# Side-chain replacements in a minibinder against an Enterococcus PRD domain-containing protein

The surface covered by the binder spanned several helices and neighbouring loops of the target, a PRD domain-containing protein from Enterococcus, and mixed nonpolar, polar and charged side chains.

Target sequence: MKQFLVIDKKPNLAYVDMMERFLMNVVAFSVALVTKDYSTFSPEVLEMMESNPEWLKETVAWGQQMLAQSVVDGENYLTNEEMAEDLSGLIVLYNTATQRELTDHEDALFTNLHDRFLTLLLVDDELIKHFLEDEQ

Starting binder, 63 residues: SLSKKQLEKVEAFKQFLKDSIKRIKELDPDGGEEEAKELIKEKEDIINNNSEEEIFETYRKYL

Computed backbone of the complex, before any changes:
Amino acid sequence: MKQFLVIDKKPNLAYVDMMERFLMNVVAFSVALVTKDYSTFSPEVLEMMESNPEWLKETVAWGQQMLAQSVVDGENYLTNEEMAEDLSGLIVLYNTATQRELTDHEDALFTNLHDRFLTLLLVDDELIKHFLEDEQ
Amino acid sequence: SLSKKQLEKVEAFKQFLKDSIKRIKELDPDGGEEEAKELIKEKEDIINNNSEEEIFETYRKYL
């Protein structure tokens, strides 16, 4: 199994920004799942949730697993030009999926990109705990 | 006007942007990267130059 390189120590800032947005979304969806407060979501997200009742739960579970895997791997890694391109591909495919069904090729590409990122995401446990506890 | 819960989300989003600015500065400590300057300016503009209602709408677009 090939290991992903944990960057050459100079981060791609566009990649860092997209990863932070991804982490914010996972936290926001996790909080919404717990609180049942969907008032902040865009119409596109609300429509996805209505058409697939399990979508929010599945998205949160996937995001939480990915964050937990990043903590287990013990690497703070937010940079690498190749990974920034792969993350951009995931975001484009995700946005496409909110508008139409992915083709079989697009779905396979999404799965391959997703698997490559699961072990390399930076996890901020305090941010997750903060949003999950906000329900009090 | 925003509800109490919506205002709490605005404050959390502002803190998220502040933390992002801090991380960009840590990753570009010399301040030489043009992309870093652009990202910082964009986030500072959201925080400092908008009403709470405008910040909330920007937060919804991030989702």
């Amino acid at each position: 199994m090939k290991q992903f390189l944990v960057i050459d120590k100079k981060p791609n800032l566009a990649y860092v920004d997209m990863m932070e947005r991804f982490l914010m979304n996972v936290v926001a969806f996790s909080v919404a799942l717990v609180t049942k407060d969907y008032s902040t979501f865009s119409p596109e997200v609300l429509e996805m949730m209505e058409s697939n009742p399990e979508w929010l739960k599945e998205t949160v579970a996937w995001g939480q697993q990915m964050l937990a895997q990043s903590v287990v791997d013990g690497e703070n890694y937010l940079t690498n030009e190749e990974m920034a391109e792969d993350l951009s591909g995931l975001i484009v495919l995700y946005n496409t999926a909110t508008q139409r069904e992915l083709t079989d090729h697009e779905d396979a590409l999404f799965t391959n990109l997703h698997d490559r990122f699961l072990t390399l995401l930076l996890v901020d446990d305090e941010l997750i705990k903060h949003f999950l506890e906000d329900e009090q | 006007s925003l509800s109490k819960k919506q205002l709490e989300k605005v404050e959390a989003f502002k803190q998220f942007l502040k933390d992002s600015i801090k991380r960009i500065k840590e990753l570009d400590p010399d301040g030489g990267e043009e992309e870093a300057k652009e990202l910082i300016k964009e986030k500072e503009d959201i925080i400092n130059n908008n009403s709470e209602e405008e910040i909330f709408e920007t937060y919804r677009k991030y989702l």

All structures and binding changes were computed, with nothing measured in the laboratory. Each design was made from the best one so far, termed the incumbent. The starting binder had no reliably predicted position on the target.

## 1. F56A, R60P

For the F56A/R60P variant, predicted affinity declined, and the starting binder remained the incumbent. Neither could be placed reliably, so contacts offered no explanation, although proline may have disturbed binder helix 3.

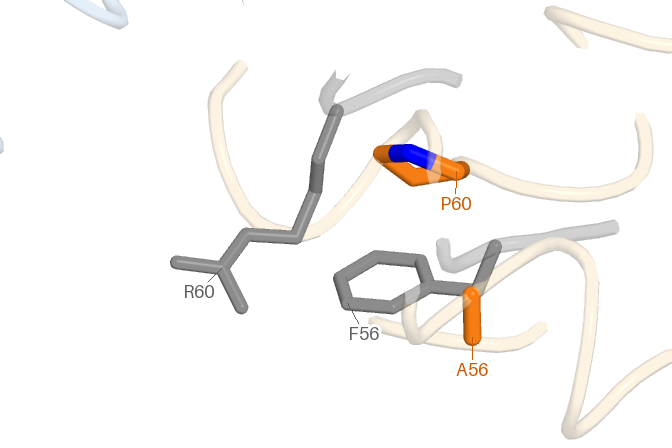
R60P and F56A, with the old binder laid onto the new pose, old side chains gray and new ones orange; target residues, blue elsewhere, are too distant to be drawn. In every panel, a dashed line is a polar contact in that particular model; the text goes by what most predictions agree on, which may be fewer bonds.

## 2. F16R, S20N, R23Q, E33Y

In short, F16R/S20N/R23Q/E33Y was predicted to bind worse and was discarded. These replacements altered size and charge in binder helix 1 and the following loop, but the binding position stayed unresolved.

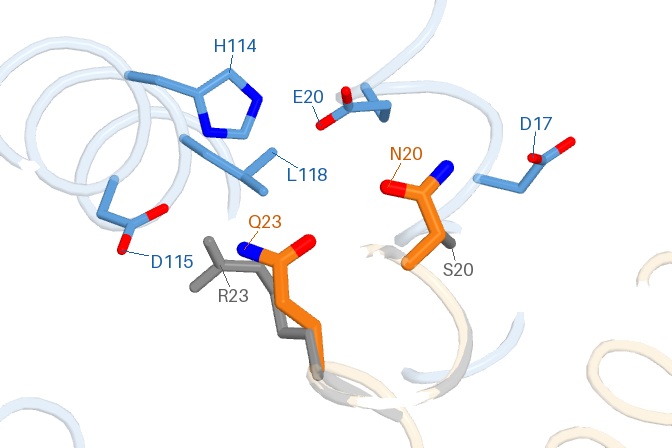
R23Q and S20N near target Asp17, Glu20 and Asp115, with the old binder laid onto the new pose.

## 3. F16S, L27V, A36L, L39Y

When F16S/L27V/A36L/L39Y was modeled, the complex was destabilized, and the incumbent stood. The replacements lay in binder helices 1 and 2, again without dependable contacts to interpret.

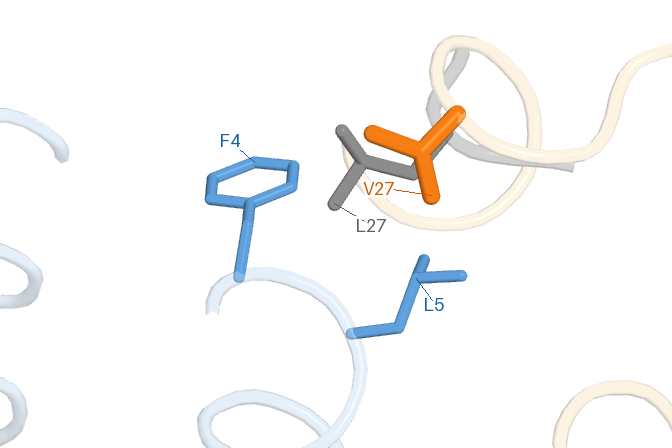
L27V near target Phe4 and Leu5, with the old binder laid onto the new pose.

## 4. L27K, E33S, R60K, L63F

The predicted effect of L27K/E33S/R60K/L63F on affinity was detrimental, and none was kept. Spread across binder helices 1 and 3 and two loop positions, they left both the pose and the cause of the decline uncertain.

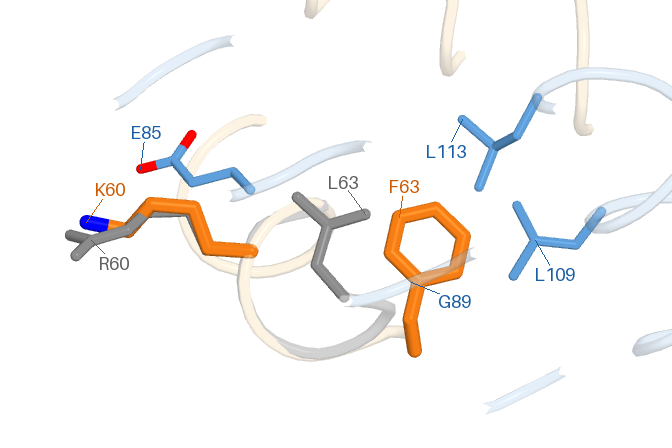
L63F and R60K near target Glu85, Leu109 and Leu113, with the old binder laid onto the new pose.

## 5. R60Q

For the R60Q variant, predicted affinity improved greatly, making it the incumbent. The binder now adopted a defined pose, in which Gln60 of helix 3 hydrogen-bonded to the backbone of target Thr40 and Phe41 and rested against Ser42. A neutral amide plausibly suited this loop's backbone better than the longer, charged arginine.

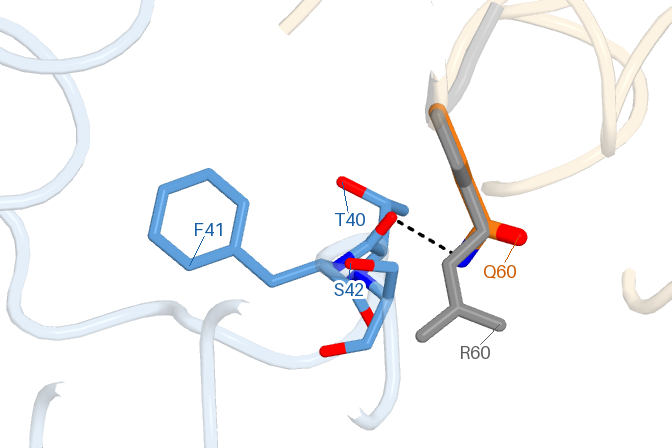
R60Q beside target Thr40, Phe41 and Ser42, with the old binder laid onto the new pose.

## 6. Q6E, E8H, E35D, Y59L

In brief, better binding was expected for Q6E/E8H/E35D/Y59L, and all four were carried forward. In binder helix 1, His8 kept glutamate's packing against target Thr98 and Gln99 and added a hydrogen bond to the Gln99 backbone, while position 6 stayed peripheral. Binder Leu59 settled against target Thr40, which tyrosine had only grazed, whereas the shorter Asp35 in helix 2 gave up target Leu13 and Ala14.

Elsewhere, binder Lys9 gained a salt bridge to target Asp37 and a hydrogen bond to Ser39. Binder Gln60 traded its hydrogen bond to target Thr40 for packing and left Ser42. This design alone could not apportion the credit.

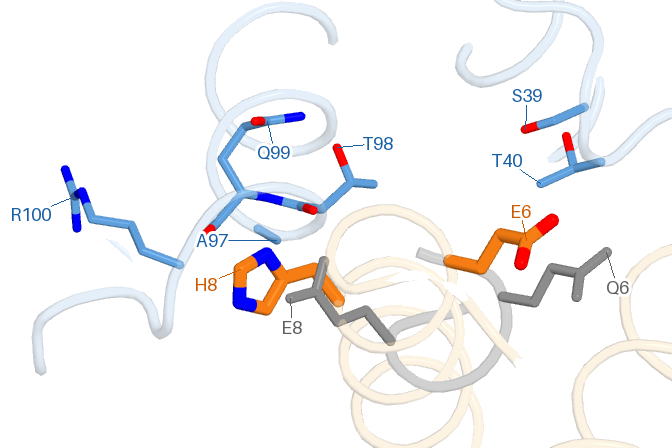
E8H and Q6E with target Ser39, Thr40, Thr98 and Gln99.

## 7. H8E, L59Y, Q60R, L63F

When H8E/L59Y/Q60R/L63F was modeled, the complex was strongly destabilized, and the set was rejected. Binder Glu8 merely brushed target Gln99, while binder Tyr59 and Arg60 lost close packing with target Thr40. At the binder's C-terminus, Phe63 retained target Met24, Asn25 and Ala28 but lost Phe29 and Thr40. The polar bonds of binder Lys9 also disappeared, suggesting a general loosening around the target's Thr40 loop.

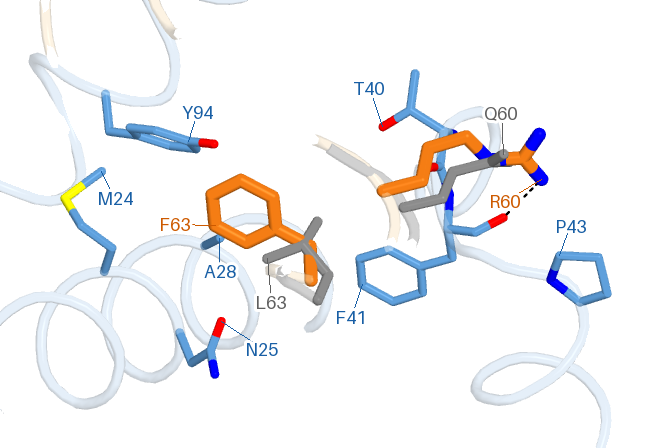
L63F and Q60R with target Met24, Asn25, Ala28 and Thr40.

## 8. D28E, L39Y, F56V, L63V

The computed effect of D28E/L39Y/F56V/L63V on affinity was highly detrimental, and no reliable pose remained. In the retained incumbent, binder Leu39 lay against target Leu13 and Asp17, binder Phe56 against target Thr40, and binder Leu63 against the patch around target Met24 and Phe29; binder Asp28 was marginal. The valines may have been too short, or the tyrosine too bulky.

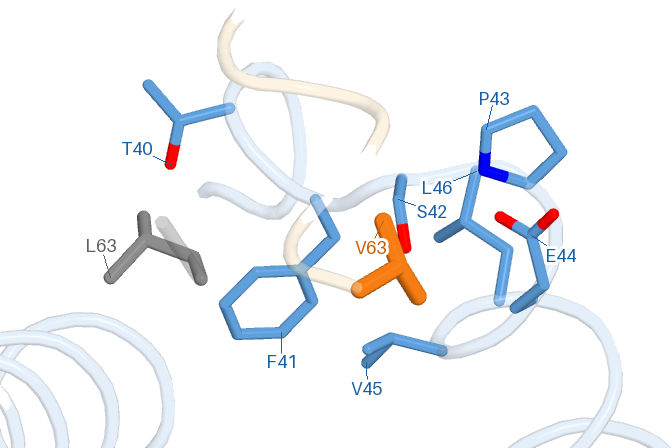
L63V near target Thr40, Phe41 and Val45, with the variant laid onto the incumbent's pose.

## 9. H8M, A12L, F16H, D28L

For the H8M/A12L/F16H/D28L variant, predicted affinity fell sharply, and the incumbent stayed. The pose became uncertain, with several possible causes in binder helix 1. Methionine could not reproduce the His8 hydrogen bond, leucine might crowd target Ala97 and Thr98 where Ala12 had fitted, and histidine offered target Met24 less nonpolar surface than Phe16.

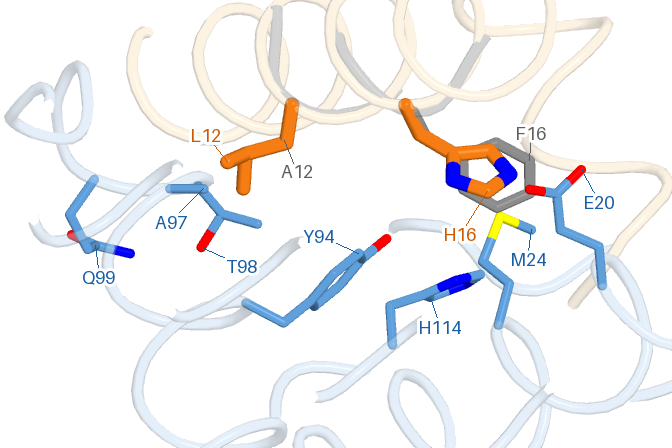
F16H and A12L near target Glu20, Met24, Ala97 and Thr98, with the variant laid onto the incumbent's pose.

## 10. H8E, R23L

Put briefly, H8E/R23L was predicted to bind much worse and was dropped. The variant could not be placed reliably. Besides removing binder His8, it removed Arg23 of helix 1, which had formed salt bridges with target Glu20 and Asp115 and lain against Phe4 and Leu118. Leucine could not pair with those acids, which probably contributed.

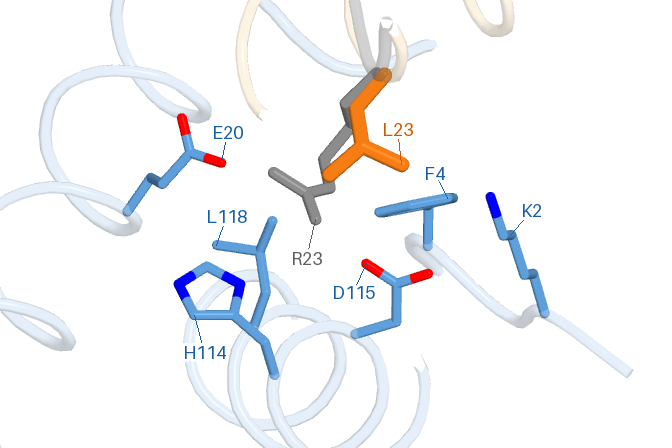
R23L near target Glu20, Asp115 and Leu118, with the variant laid onto the incumbent's pose.

## 11. H8E

When H8E was modeled alone, the complex was greatly destabilized, so histidine was retained. Binder Glu8 still met target Gln99 but lost the backbone hydrogen bond and the Thr98 contact, while binder Leu27 left target Phe4. Histidine's flat ring and ability to donate a hydrogen bond, both lacking in glutamate, probably suited this site.

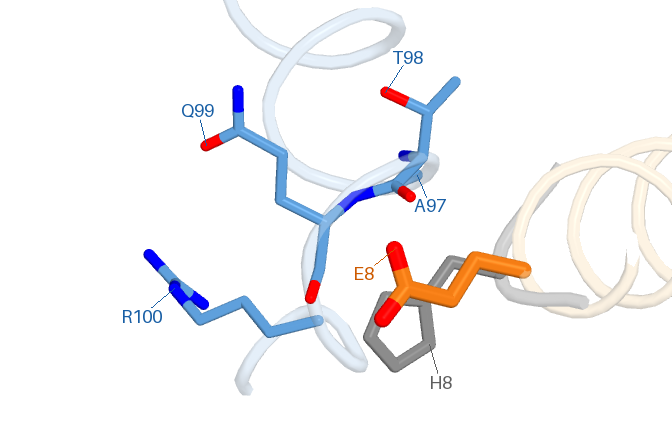
H8E beside target Ala97, Thr98, Gln99 and Arg100.

## 12. D19N

The expected effect of D19N on affinity was strongly detrimental, and it was not adopted. In binder helix 1, Asp19 had no persistent target contact, whereas Asn19 hydrogen-bonded to target Thr111 and touched His114. Packing also increased elsewhere, but binder Arg23 lost its salt bridges to target Glu20 and Asp115, and binder Leu27 left target Phe4. Aspartate may have helped to position Arg23, one helical turn away.

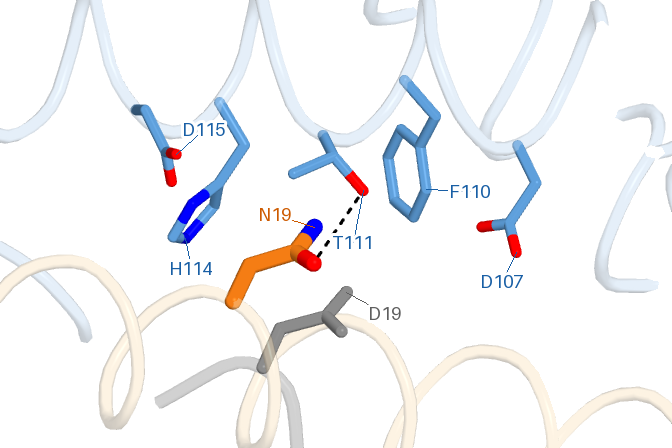
D19N with target Phe110, Thr111, His114 and Asp115.

## 13. R23K

For the R23K variant, predicted affinity declined, and arginine stayed. Binder Lys23 kept the salt bridge to target Asp115 and gained a hydrogen bond to Thr119, but lost Glu20 and Phe4. Despite other gains along helix 1, binder Leu27 and Leu39 also lost nonpolar contacts. Positive charge alone seemed insufficient, perhaps because spanning both acids took arginine's broad guanidinium group.

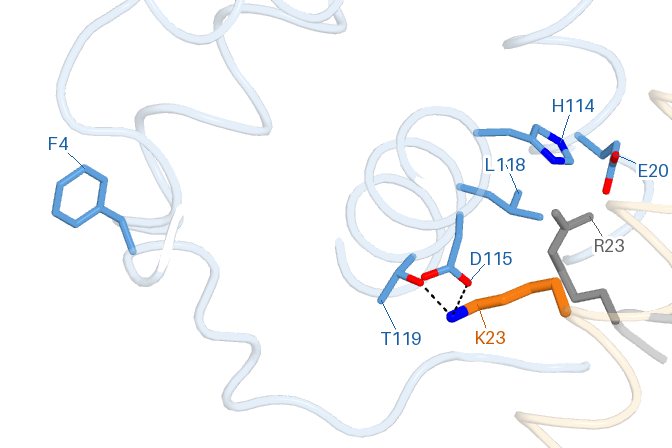
R23K with target Glu20, Asp115, Leu118 and Thr119.

## 14. S20F, A36F

In short, far worse binding was predicted for S20F/A36F, which was set aside. Binder Ser20 in helix 1 had hydrogen-bonded to target Glu20, and binder Ala36 in helix 2 had grazed target Leu13. The variant had no dependable pose, possibly because one or both rings were too large.

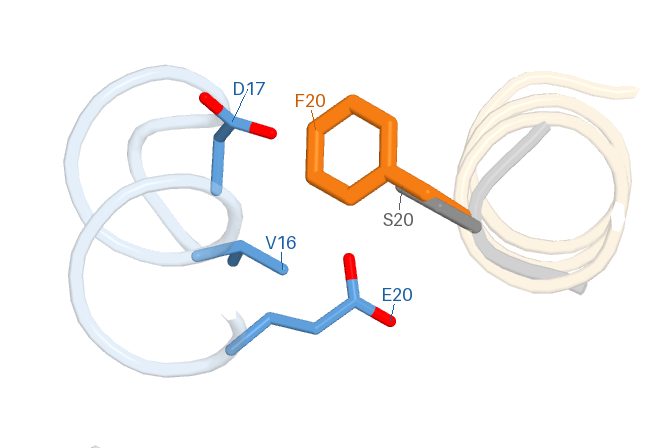
S20F near target Val16, Asp17 and Glu20, with the variant laid onto the incumbent's pose.

## 15. K9T, F13I, L39F, Y62K

When K9T/F13I/L39F/Y62K was modeled, the complex was severely destabilized, leaving the incumbent unchanged. Threonine could not replace the salt bridge from binder Lys9 to target Asp37. Binder Phe13 and Tyr62 had both covered target Met24, and binder Leu39 had met target Leu13 and Asp17. With the new pose unresolved, no single cause could be assigned.

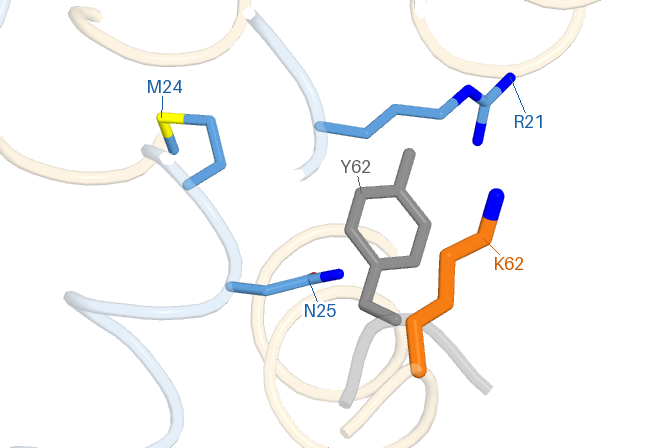
Y62K with target Arg21, Met24 and Asn25.

## 16. E33D, A36G

The predicted effect of E33D/A36G on affinity was beneficial, and both were kept. In the binder's loop, Asp33 preserved the salt bridge to target Lys10 and added packing against Lys10 and Leu13. Binder Gly36, like alanine, only skimmed target Leu13, but binder Asp28 now lay against it. Binder Phe13 and Leu27 lost target Met24 and Phe4, respectively. The smaller residues may together have let the loop approach more closely.

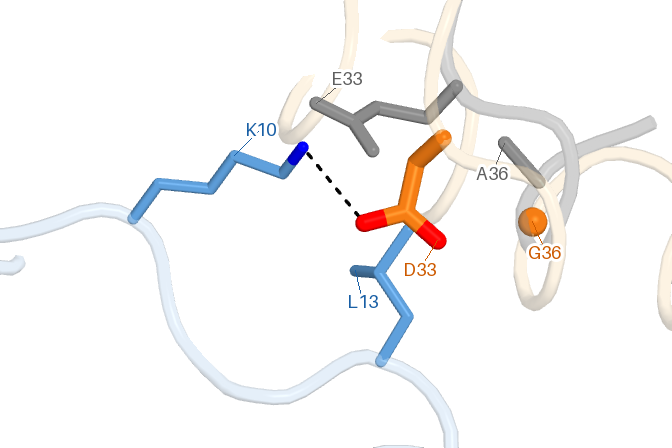
E33D and A36G with target Lys10 and Leu13.

## The final design and the target's preferences

Design 16 was the best overall, carrying Q6E, E8H, E33D, E35D, A36G, Y59L and R60Q. Its interface was confidently modeled, and its predicted binding far exceeded that of the starting binder.

Final sequence: SLSKKELHKVEAFKQFLKDSIKRIKELDPDGGDEDGKELIKEKEDIINNNSEEEIFETLQKYL

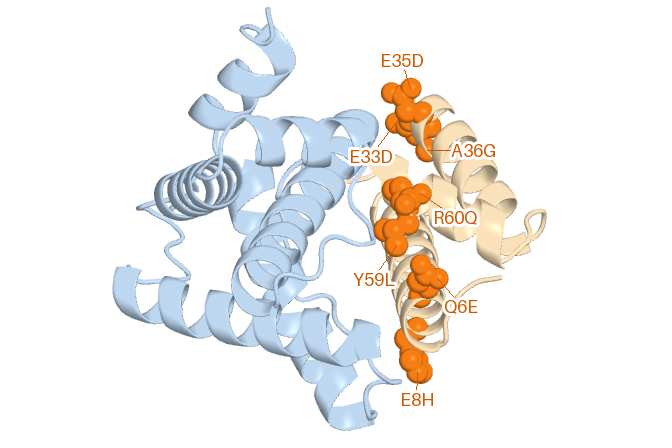
The final complex, with the target pale blue, the binder pale orange and side chains that differ from the start as orange spheres.

Single replacements gave the clearest evidence. In the binder, the predictions favored glutamine over arginine at 60, beside the target's Thr40 loop; histidine over glutamate at 8, against target Thr98 and Gln99; arginine over lysine at 23, between target Glu20 and Asp115; and aspartate over asparagine at 19, despite its lack of steady contact.

Grouped replacements suggested, less firmly, binder lysine at 9 for target Asp37, aspartate at 33 for target Lys10, and small residues at 12, 20 and 36. Nonpolar coverage came from binder Leu27 and Leu39 around target Leu13, binder Phe16, Tyr62 and Leu63 around target Met24, and binder Phe56 and Leu59 at target Thr40. The predictions disfavored sets that enlarged the small residues or shortened the nonpolar ones, as well as replacements that gained contacts while sacrificing the salt bridges of binder Arg23.